Designing a minibinder for a Microthrix Aha1-family protein

The target is an Activator of Hsp90 ATPase 1 family protein from Microthrix, or possibly one domain of it.

Target sequence: MITRAQLEEGNLVLRRTYAAGMDDVWAAITQSDRLARWYGTWTGDPESGSVMVTMNAEAEEVAPARYDITECDVPRRLSLTFGEADVRWRLDIELNGSDGATTLTFVQQDIDPDLATDMGAGWGWYLDRLGAGIDGTTPPTLDDFESTYLGA

Its site spans helices, strands and loops, mixing acidic side chains with hydrophobic ones. The binder is a helical protein of 68 residues.

Starting design: MKIEELLEFIKKYDEKGRNFYEFVIRFYRERGLEELLEFLKAYLNHNYMYGSEEYKKRLRELVEEILQ

A model of the two together, with the target as the first chain:
Amino acid sequence: MITRAQLEEGNLVLRRTYAAGMDDVWAAITQSDRLARWYGTWTGDPESGSVMVTMNAEAEEVAPARYDITECDVPRRLSLTFGEADVRWRLDIELNGSDGATTLTFVQQDIDPDLATDMGAGWGWYLDRLGAGIDGTTPPTLDDFESTYLGA
Amino acid sequence: MKIEELLEFIKKYDEKGRNFYEFVIRFYRERGLEELLEFLKAYLNHNYMYGSEEYKKRLRELVEEILQ
């Protein structure tokens, strides 16, 4: 059973708990070869304030996109924006952990309620792919997205 | 008209519990056709968890037909 996204004060919020320490979860999000297992790769210099991200799990090839890093408090919080004008998303990731378990809180700021179902299914699918990478298990597939995540 | 085809396609596909049609219709009313098409083009270009390959391909085709 998948944990669903919630709308909290106009924000899309998802939570997942992973059986790994905060540094391991942080590495899975921020190291390009780790990110590649569940989301995509990145290039560039994070200290410049942005990186170029190429998603690798979508049904079609995705062009690289610039992700602006607006906050980075290693290993606790990462804030990003990406997209164009009217398709520009503000994302926050916060890790809280102890004793080999980490709860990740994912927030997409100021979401249009009419987009919340679609976005929640998508991010939920990706966060479960992250969890599968950490656990060494088979990640959910695109067929799972359409049958289980989107259809909820 | 081609815009009607685009809107009907989006509405039909929303049967999987999405509200994308409602977002699109509101956008269209408030911003007009040109801005809607630019939005849809950008949205498809970023490829954000947007359903099946068939759906994305057809939506892209419809947008491009109107832009021509």

All structures and binding outcomes here are computed, and none comes from measurement. Each candidate is made from, and compared with, the reference, meaning the best design so far. Substitutions are always in the binder, and they carry forward only when a candidate becomes the reference.

Problem 1. Evaluate the effect of F23I/A42G on affinity for the target.

Solution. Predicted affinity decreases. In the reference, F23 in helix 2 rests against target D112 and L115, and A42 in helix 3 against target E84 and V87. The candidate has no reliable pose. Both substitutions remove nonpolar surface, and glycine can loosen a helix, so either may be responsible.

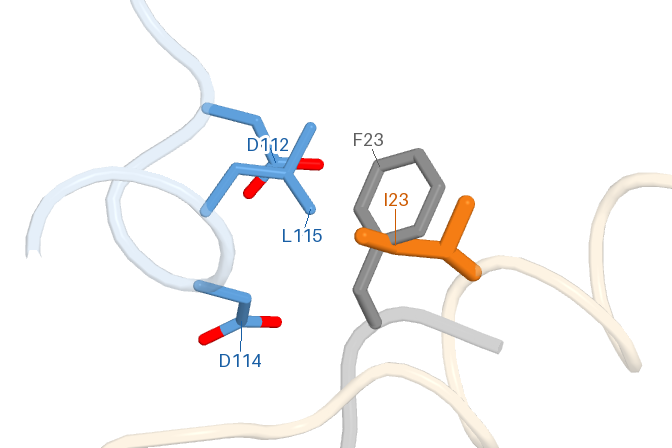
F23I beside target D112, D114 and L115, with the old side chain gray, the new one orange and target residues blue. Dashes in these pictures mark polar contacts in a single prediction; the text counts only contacts that most of the models share.

Problem 2. Is R18Y/N47Y expected to enhance or reduce affinity?

Solution. It is expected to reduce it. Both binder positions lie in loops: R18 forms a salt bridge with target D118, while N47 only grazes target E58 and V62. Tyrosine cannot replace the charge at 18, a plausible cost, but with the placement uncertain, the effect of Y47 is unknown.

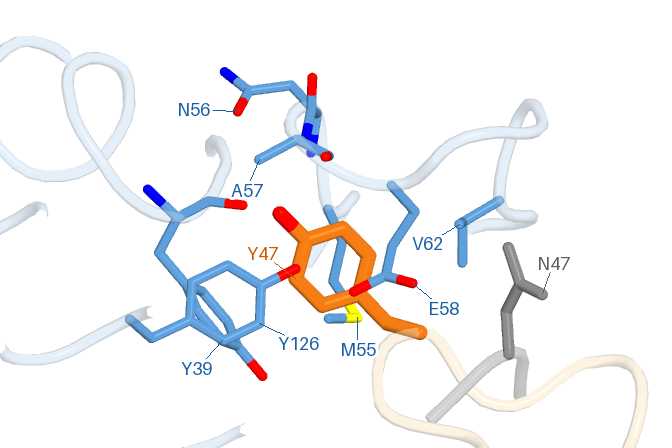
N47Y, laid onto the earlier pose, with target M55, E58, V62 and Y126.

Problem 3. Is the Y48Q/M49H variant a weaker or stronger partner?

Solution. Stronger, by prediction, and it becomes the reference. In the loop after helix 3, Y48 lies against target F82 and W89, whereas Q48 meets target E58. H49 keeps the contacts of M49 with target G122 and Y126 and exchanges F145 for W123. Binder A42 now reaches target W89 and binder N45 hydrogen-bonds to target E84, although the salt bridges from binder R31 to D86 and R60 to E60 disappear. The more polar loop may sit better along this acidic edge, but neither substitution can take sole credit.

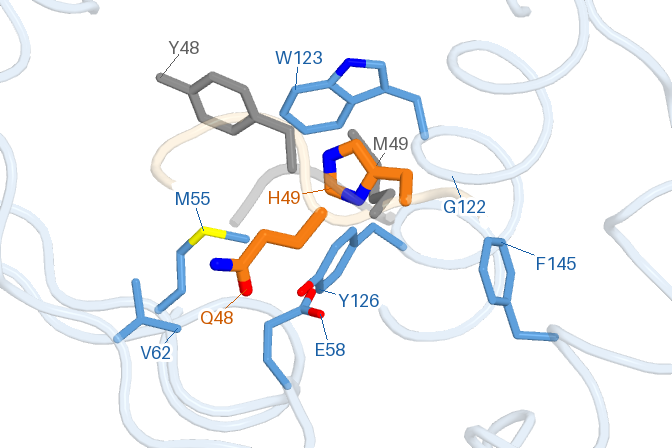
Y48Q/M49H with target E58, G122, W123, Y126 and F145.

Problem 4. Does R26G/G51N make the association less stable?

Solution. Yes, much less stable in the model. R26 in helix 2 bridges to target D112 and D114, and loop residue G51 brushes target F145 and L150. No dependable pose emerges. Glycine at 26 removes the charge that complements both aspartates, while asparagine at 51 may crowd or restrict the loop.

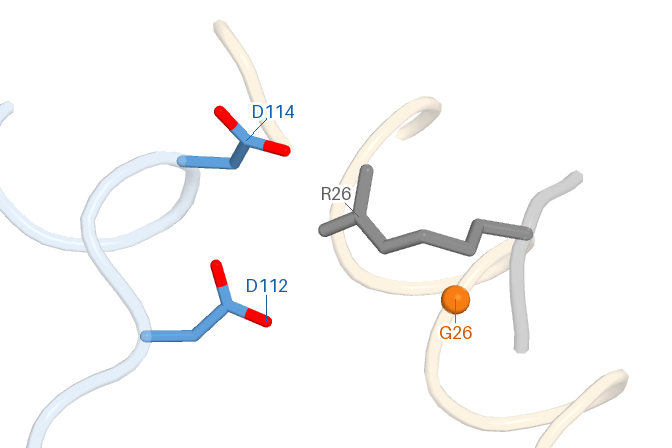
R26G with target D112 and D114.

Problem 5. Rate R18D/A42K: helps, hurts or neutral?

Solution. It is predicted to hurt badly. Aspartate at 18 turns an attraction to target D118 into a likely repulsion. Lysine needs far more room than A42, which nestles against target E84, V87 and W89. Both explanations are inferences, since the candidate cannot be placed confidently.

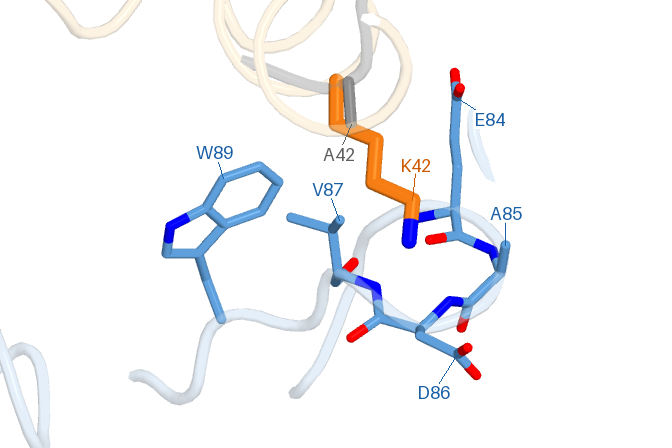
A42K, laid onto the earlier pose, with target E84, D86, V87 and W89.

Problem 6. What does E22A/H49M do to binding?

Solution. It weakens predicted binding. E22 in helix 2 scarcely meets target D114, whereas H49 lies against target G122, W123 and Y126. Restoring methionine gives up a ring that can hydrogen-bond. This suggests that histidine is useful, though the pose is uncertain and E22A may contribute.

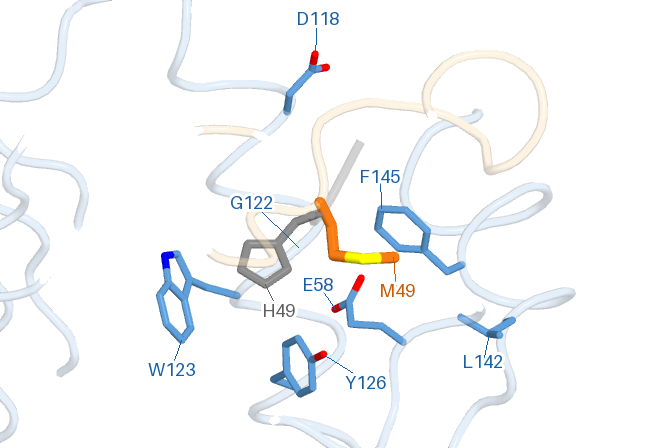
H49M with target E58, G122, W123, Y126 and F145.

Problem 7. Evaluate the effect of Y50E/R60K on affinity.

Solution. Computed affinity falls sharply. Loop residue Y50 leans on target D118, and R60 in helix 4 has only marginal contact with target E60. The new complex is unresolved. Lysine preserves the charge at 60, so the likelier cause is trading a ring for a carboxylate beside D118.

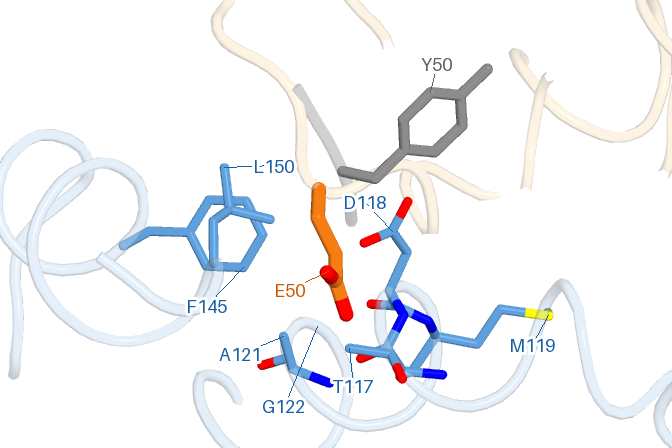
Y50E, laid onto the earlier pose, with target D118, F145 and L150.

Problem 8. Is Y43F/S52A expected to enhance or reduce affinity?

Solution. It is expected to do neither, and the reference stays. In helix 3, F43 retains the contacts of Y43 with target W89 and M119, losing L115. In the following loop, A52 touches target E146 just as S52 does. Both hydroxyls seem dispensable in this design.

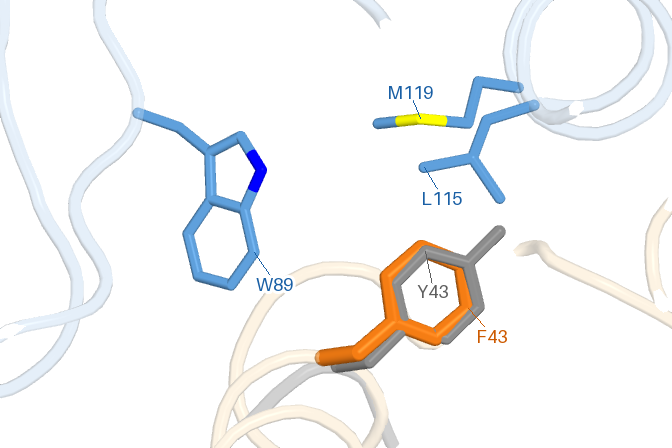
Y43F with target W89, L115 and M119.

Problem 9. Is the R18M/F20L variant a weaker or stronger partner?

Solution. Much weaker, the prediction suggests. Methionine keeps much of the length of R18 but cannot form its salt bridge with target D118. Leucine offers target L115 less surface than F20 does from helix 2. Without a trustworthy pose, these possible losses cannot be separated.

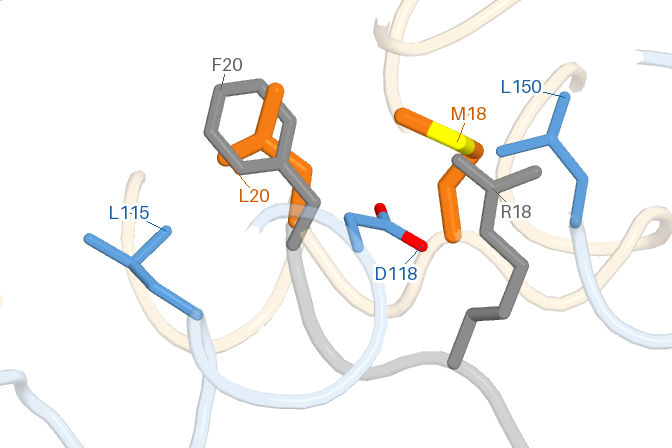
R18M/F20L, laid onto the earlier pose, with target L115, D118 and L150.

Problem 10. Does F23L/Y43A make the association less stable?

Solution. Yes, predicted stability drops. Binder F23 covers target D112 and L115, and binder Y43 covers target W89, L115 and M119. The candidate finds no firm placement. Since phenylalanine is tolerated at 43, alanine probably leaves a gap there, and the smaller leucine at 23 may add to the loss.

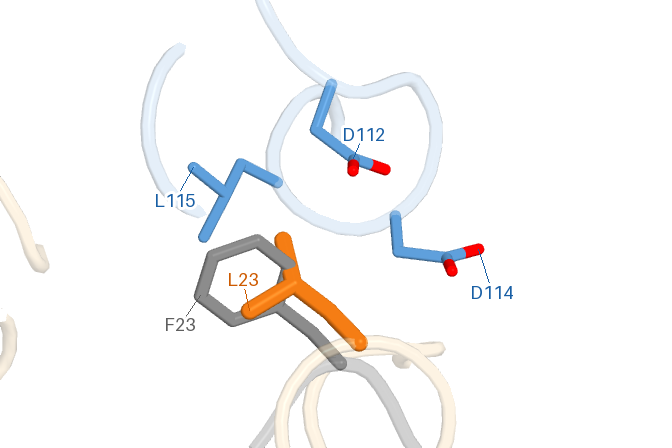
F23L with target D112, D114 and L115.

Problem 11. Rate R26Y/R60Q: helps, hurts or neutral?

Solution. It hurts greatly in the model, and the pose becomes uncertain. Both substitutions remove positive charge facing an acidic surface. Binder R60 hardly reaches target E60, so the salt bridges of R26 with target D112 and D114 are the likelier loss. Tyrosine, like glycine, cannot form them.

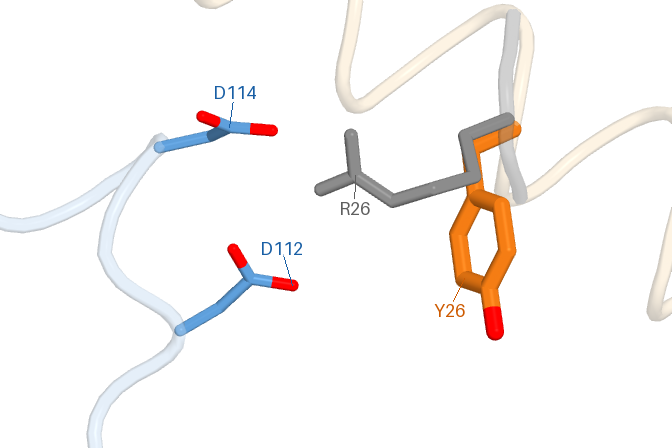
R26Y with target D112 and D114.

Problem 12. What does E15P/K56R do to binding?

Solution. It greatly strengthens predicted binding, giving a new reference. In helix 4, K56 pairs with target E58, whereas R56 pairs with target E60. Loop position 15 makes no lasting target contact before or after, but proline may stiffen the approach to R18, and it removes a negative charge. Binder R18 gains target L150, and binder F23 gains target D114. Meanwhile, binder A42, H46 and N47 lose target W89, G83 and M119 respectively, and binder E38 approaches the like-charged target D86. These mixed changes do not fully explain so large a gain.

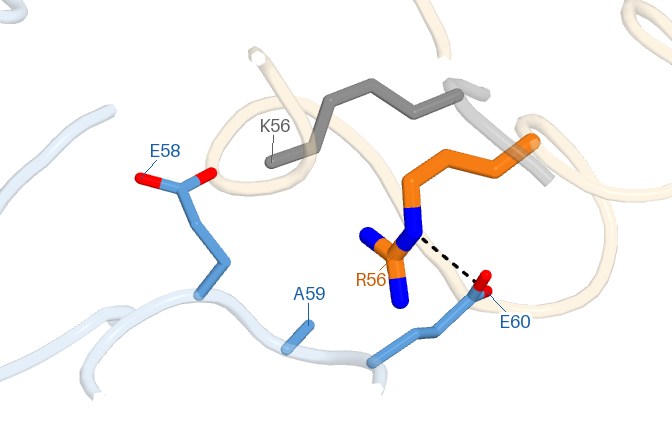
K56R with target E58, A59 and E60.

Problem 13. Evaluate the effect of G17N/F23K on affinity.

Solution. Modelled affinity decreases steeply. The backbone of loop residue G17 hydrogen-bonds to target T117, and F23 spreads over target D112, D114 and L115. No convincing pose results. Lysine might seem suited to the aspartates, but it lacks a flat nonpolar face for L115. Asparagine may also disturb the loop.

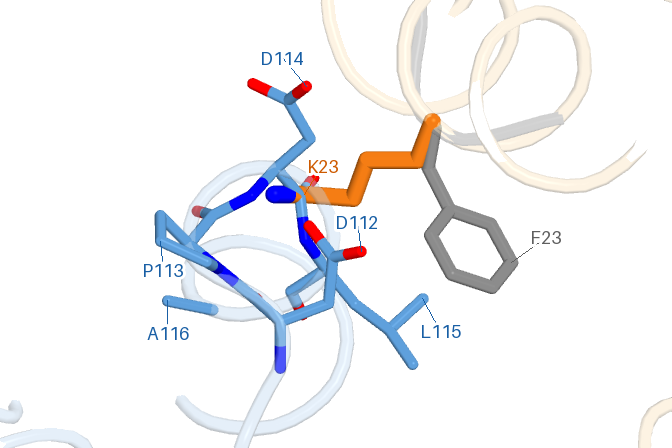
F23K, laid onto the earlier pose, with target D112, D114 and L115.

Problem 14. Is K41R/H49S expected to enhance or reduce affinity?

Solution. It is expected to reduce it greatly. K41 in helix 3 only skims target E84, and arginine keeps its charge. In this reference, H49 hydrogen-bonds to target E58 through both backbone and side chain and touches target G122 and F145. Serine is probably too short to do all this, although the candidate's pose is too uncertain to check.

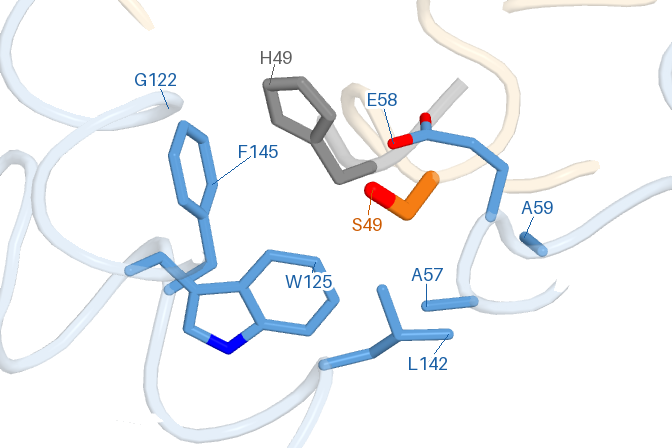
H49S, laid onto the earlier pose, with target E58, G122 and F145.

Problem 15. Is the M1S/N47F variant a weaker or stronger partner?

Solution. Stronger, according to the model, and it becomes the reference. Position 1 has no persistent target contact in either form. N47 makes only glancing contact with target E58 and M119, but F47 settles among target M55, F82, W89, M119 and W123. Binder Q48 also regains contact with target E58. Filling this hydrophobic pocket is the likely source of the gain. The earlier N47Y has an extra hydroxyl, accompanies the loss of R18 and sits in a different design, so it does not rule out a ring here.

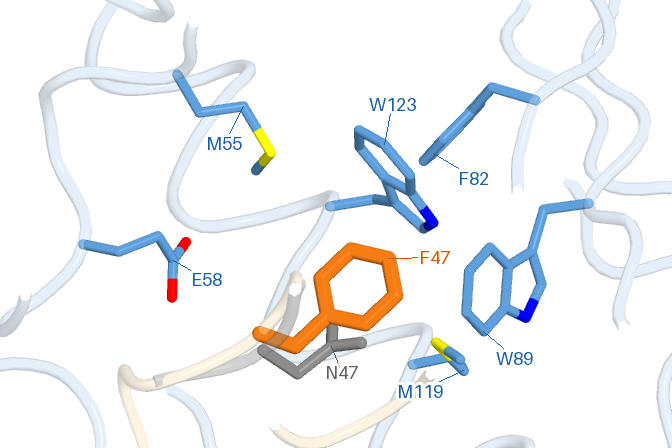
N47F with target M55, F82, W89, M119 and W123.

Problem 16. Does L6I/E22N make the association less stable?

Solution. Yes, it is predicted to be far less stable. Position 6 in helix 1 has no regular target contact, and N22 grazes target D114 just as E22 does. Elsewhere, binder F47 loses target M55, binder Y50 loses target E146, and binder E53 nears the like-charged target E60, though binder E38 withdraws from target D86. The contacts explain little of so large a drop. Both new residues favor helices less than the old ones, which may unsettle the fold.

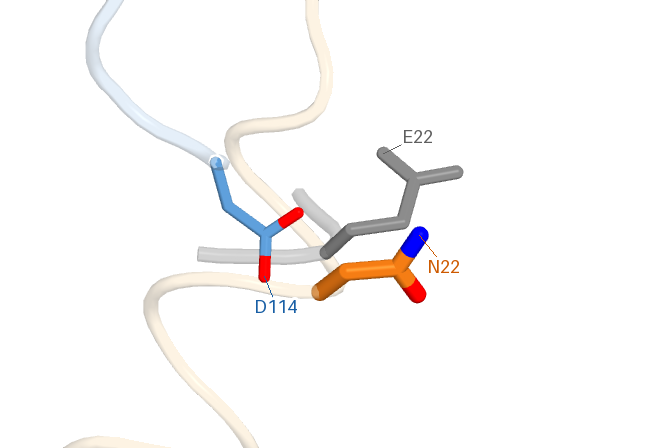
E22N with target D114.

Problem 17. Rate D14M/G17D: helps, hurts or neutral?

Solution. It hurts predicted binding severely. Loop position 14 has no consistent target contact either way. G17 lightly touches target T117, whereas D17 puts a negative charge near target D118. Binder R18 loses both its salt bridge with D118 and its contact with target L150. New hydrogen bonds, from binder N19 to target T117 and binder Y50 to the D118 backbone, do not compensate. The added acid probably displaces the arginine.

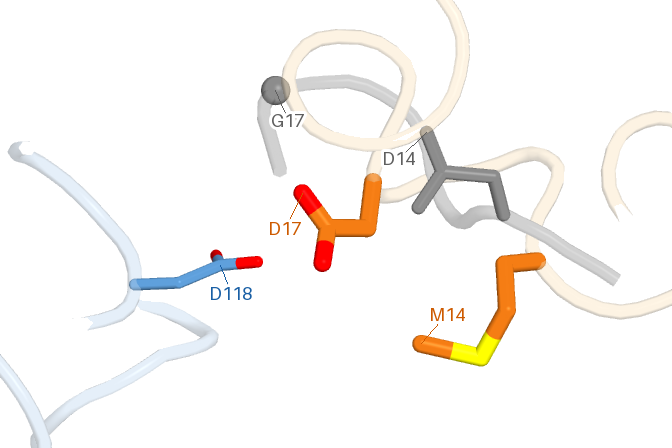
D14M/G17D with target D118, the old binder laid onto the new pose.

Problem 18. What does G17D/R18S do to binding?

Solution. It greatly weakens computed binding. D17 now touches target G151. S18 hydrogen-bonds to target D118 but lacks the charge of R18 and its reach to target L150. Binder N19 and Y50 gain hydrogen bonds to target T117 and D118 respectively, yet binder Y43 loses its bond to D118, and binder F47 loses target M55 and W123. A change in this loop seems to loosen the pocket contacts too.

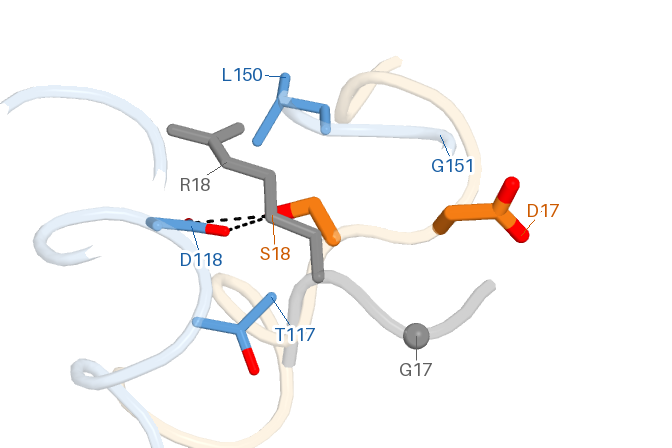
G17D/R18S with target T117, D118, L150 and G151.

The best design overall is the candidate from Problem 15, carrying M1S/E15P/N47F/Y48Q/M49H/K56R. It is predicted to bind far better than the start, with a confidently modelled interface.

Final design: SKIEELLEFIKKYDPKGRNFYEFVIRFYRERGLEELLEFLKAYLNHFQHYGSEEYRKRLRELVEEILQ

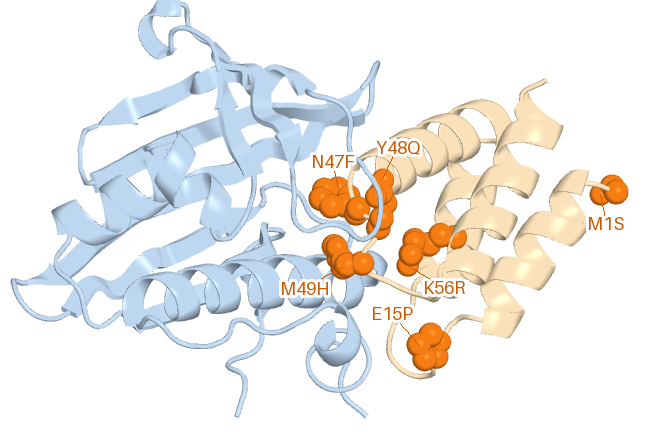
The final complex, with the target pale blue, the binder pale orange and side chains that differ from the start as orange spheres.

Because the substitutions come in pairs, single-position lessons remain inferences. The predictions favor a hydrophobic center: phenylalanine at binder 47 in the pocket of target M55, F82, W89, M119 and W123, an aromatic ring at 43, and phenylalanines at 20 and 23 over target L115. Small alanine suits binder 42, and tyrosine at 50 covers target F145, E146 and L150.

Around that center, the predictions favor partners for the target's acids: binder R18 for D118, R26 for D112 and D114, R56 for E60, Q48 and H49 for E58, and N45 and H46 for E84. Proline at 15 accompanies the largest gain, and glycine is best kept at 17. They disfavor removing the arginines at 18 or 26, shrinking the interface rings, adding acids near target D118, and placing residues in the binder's helices that may destabilize them.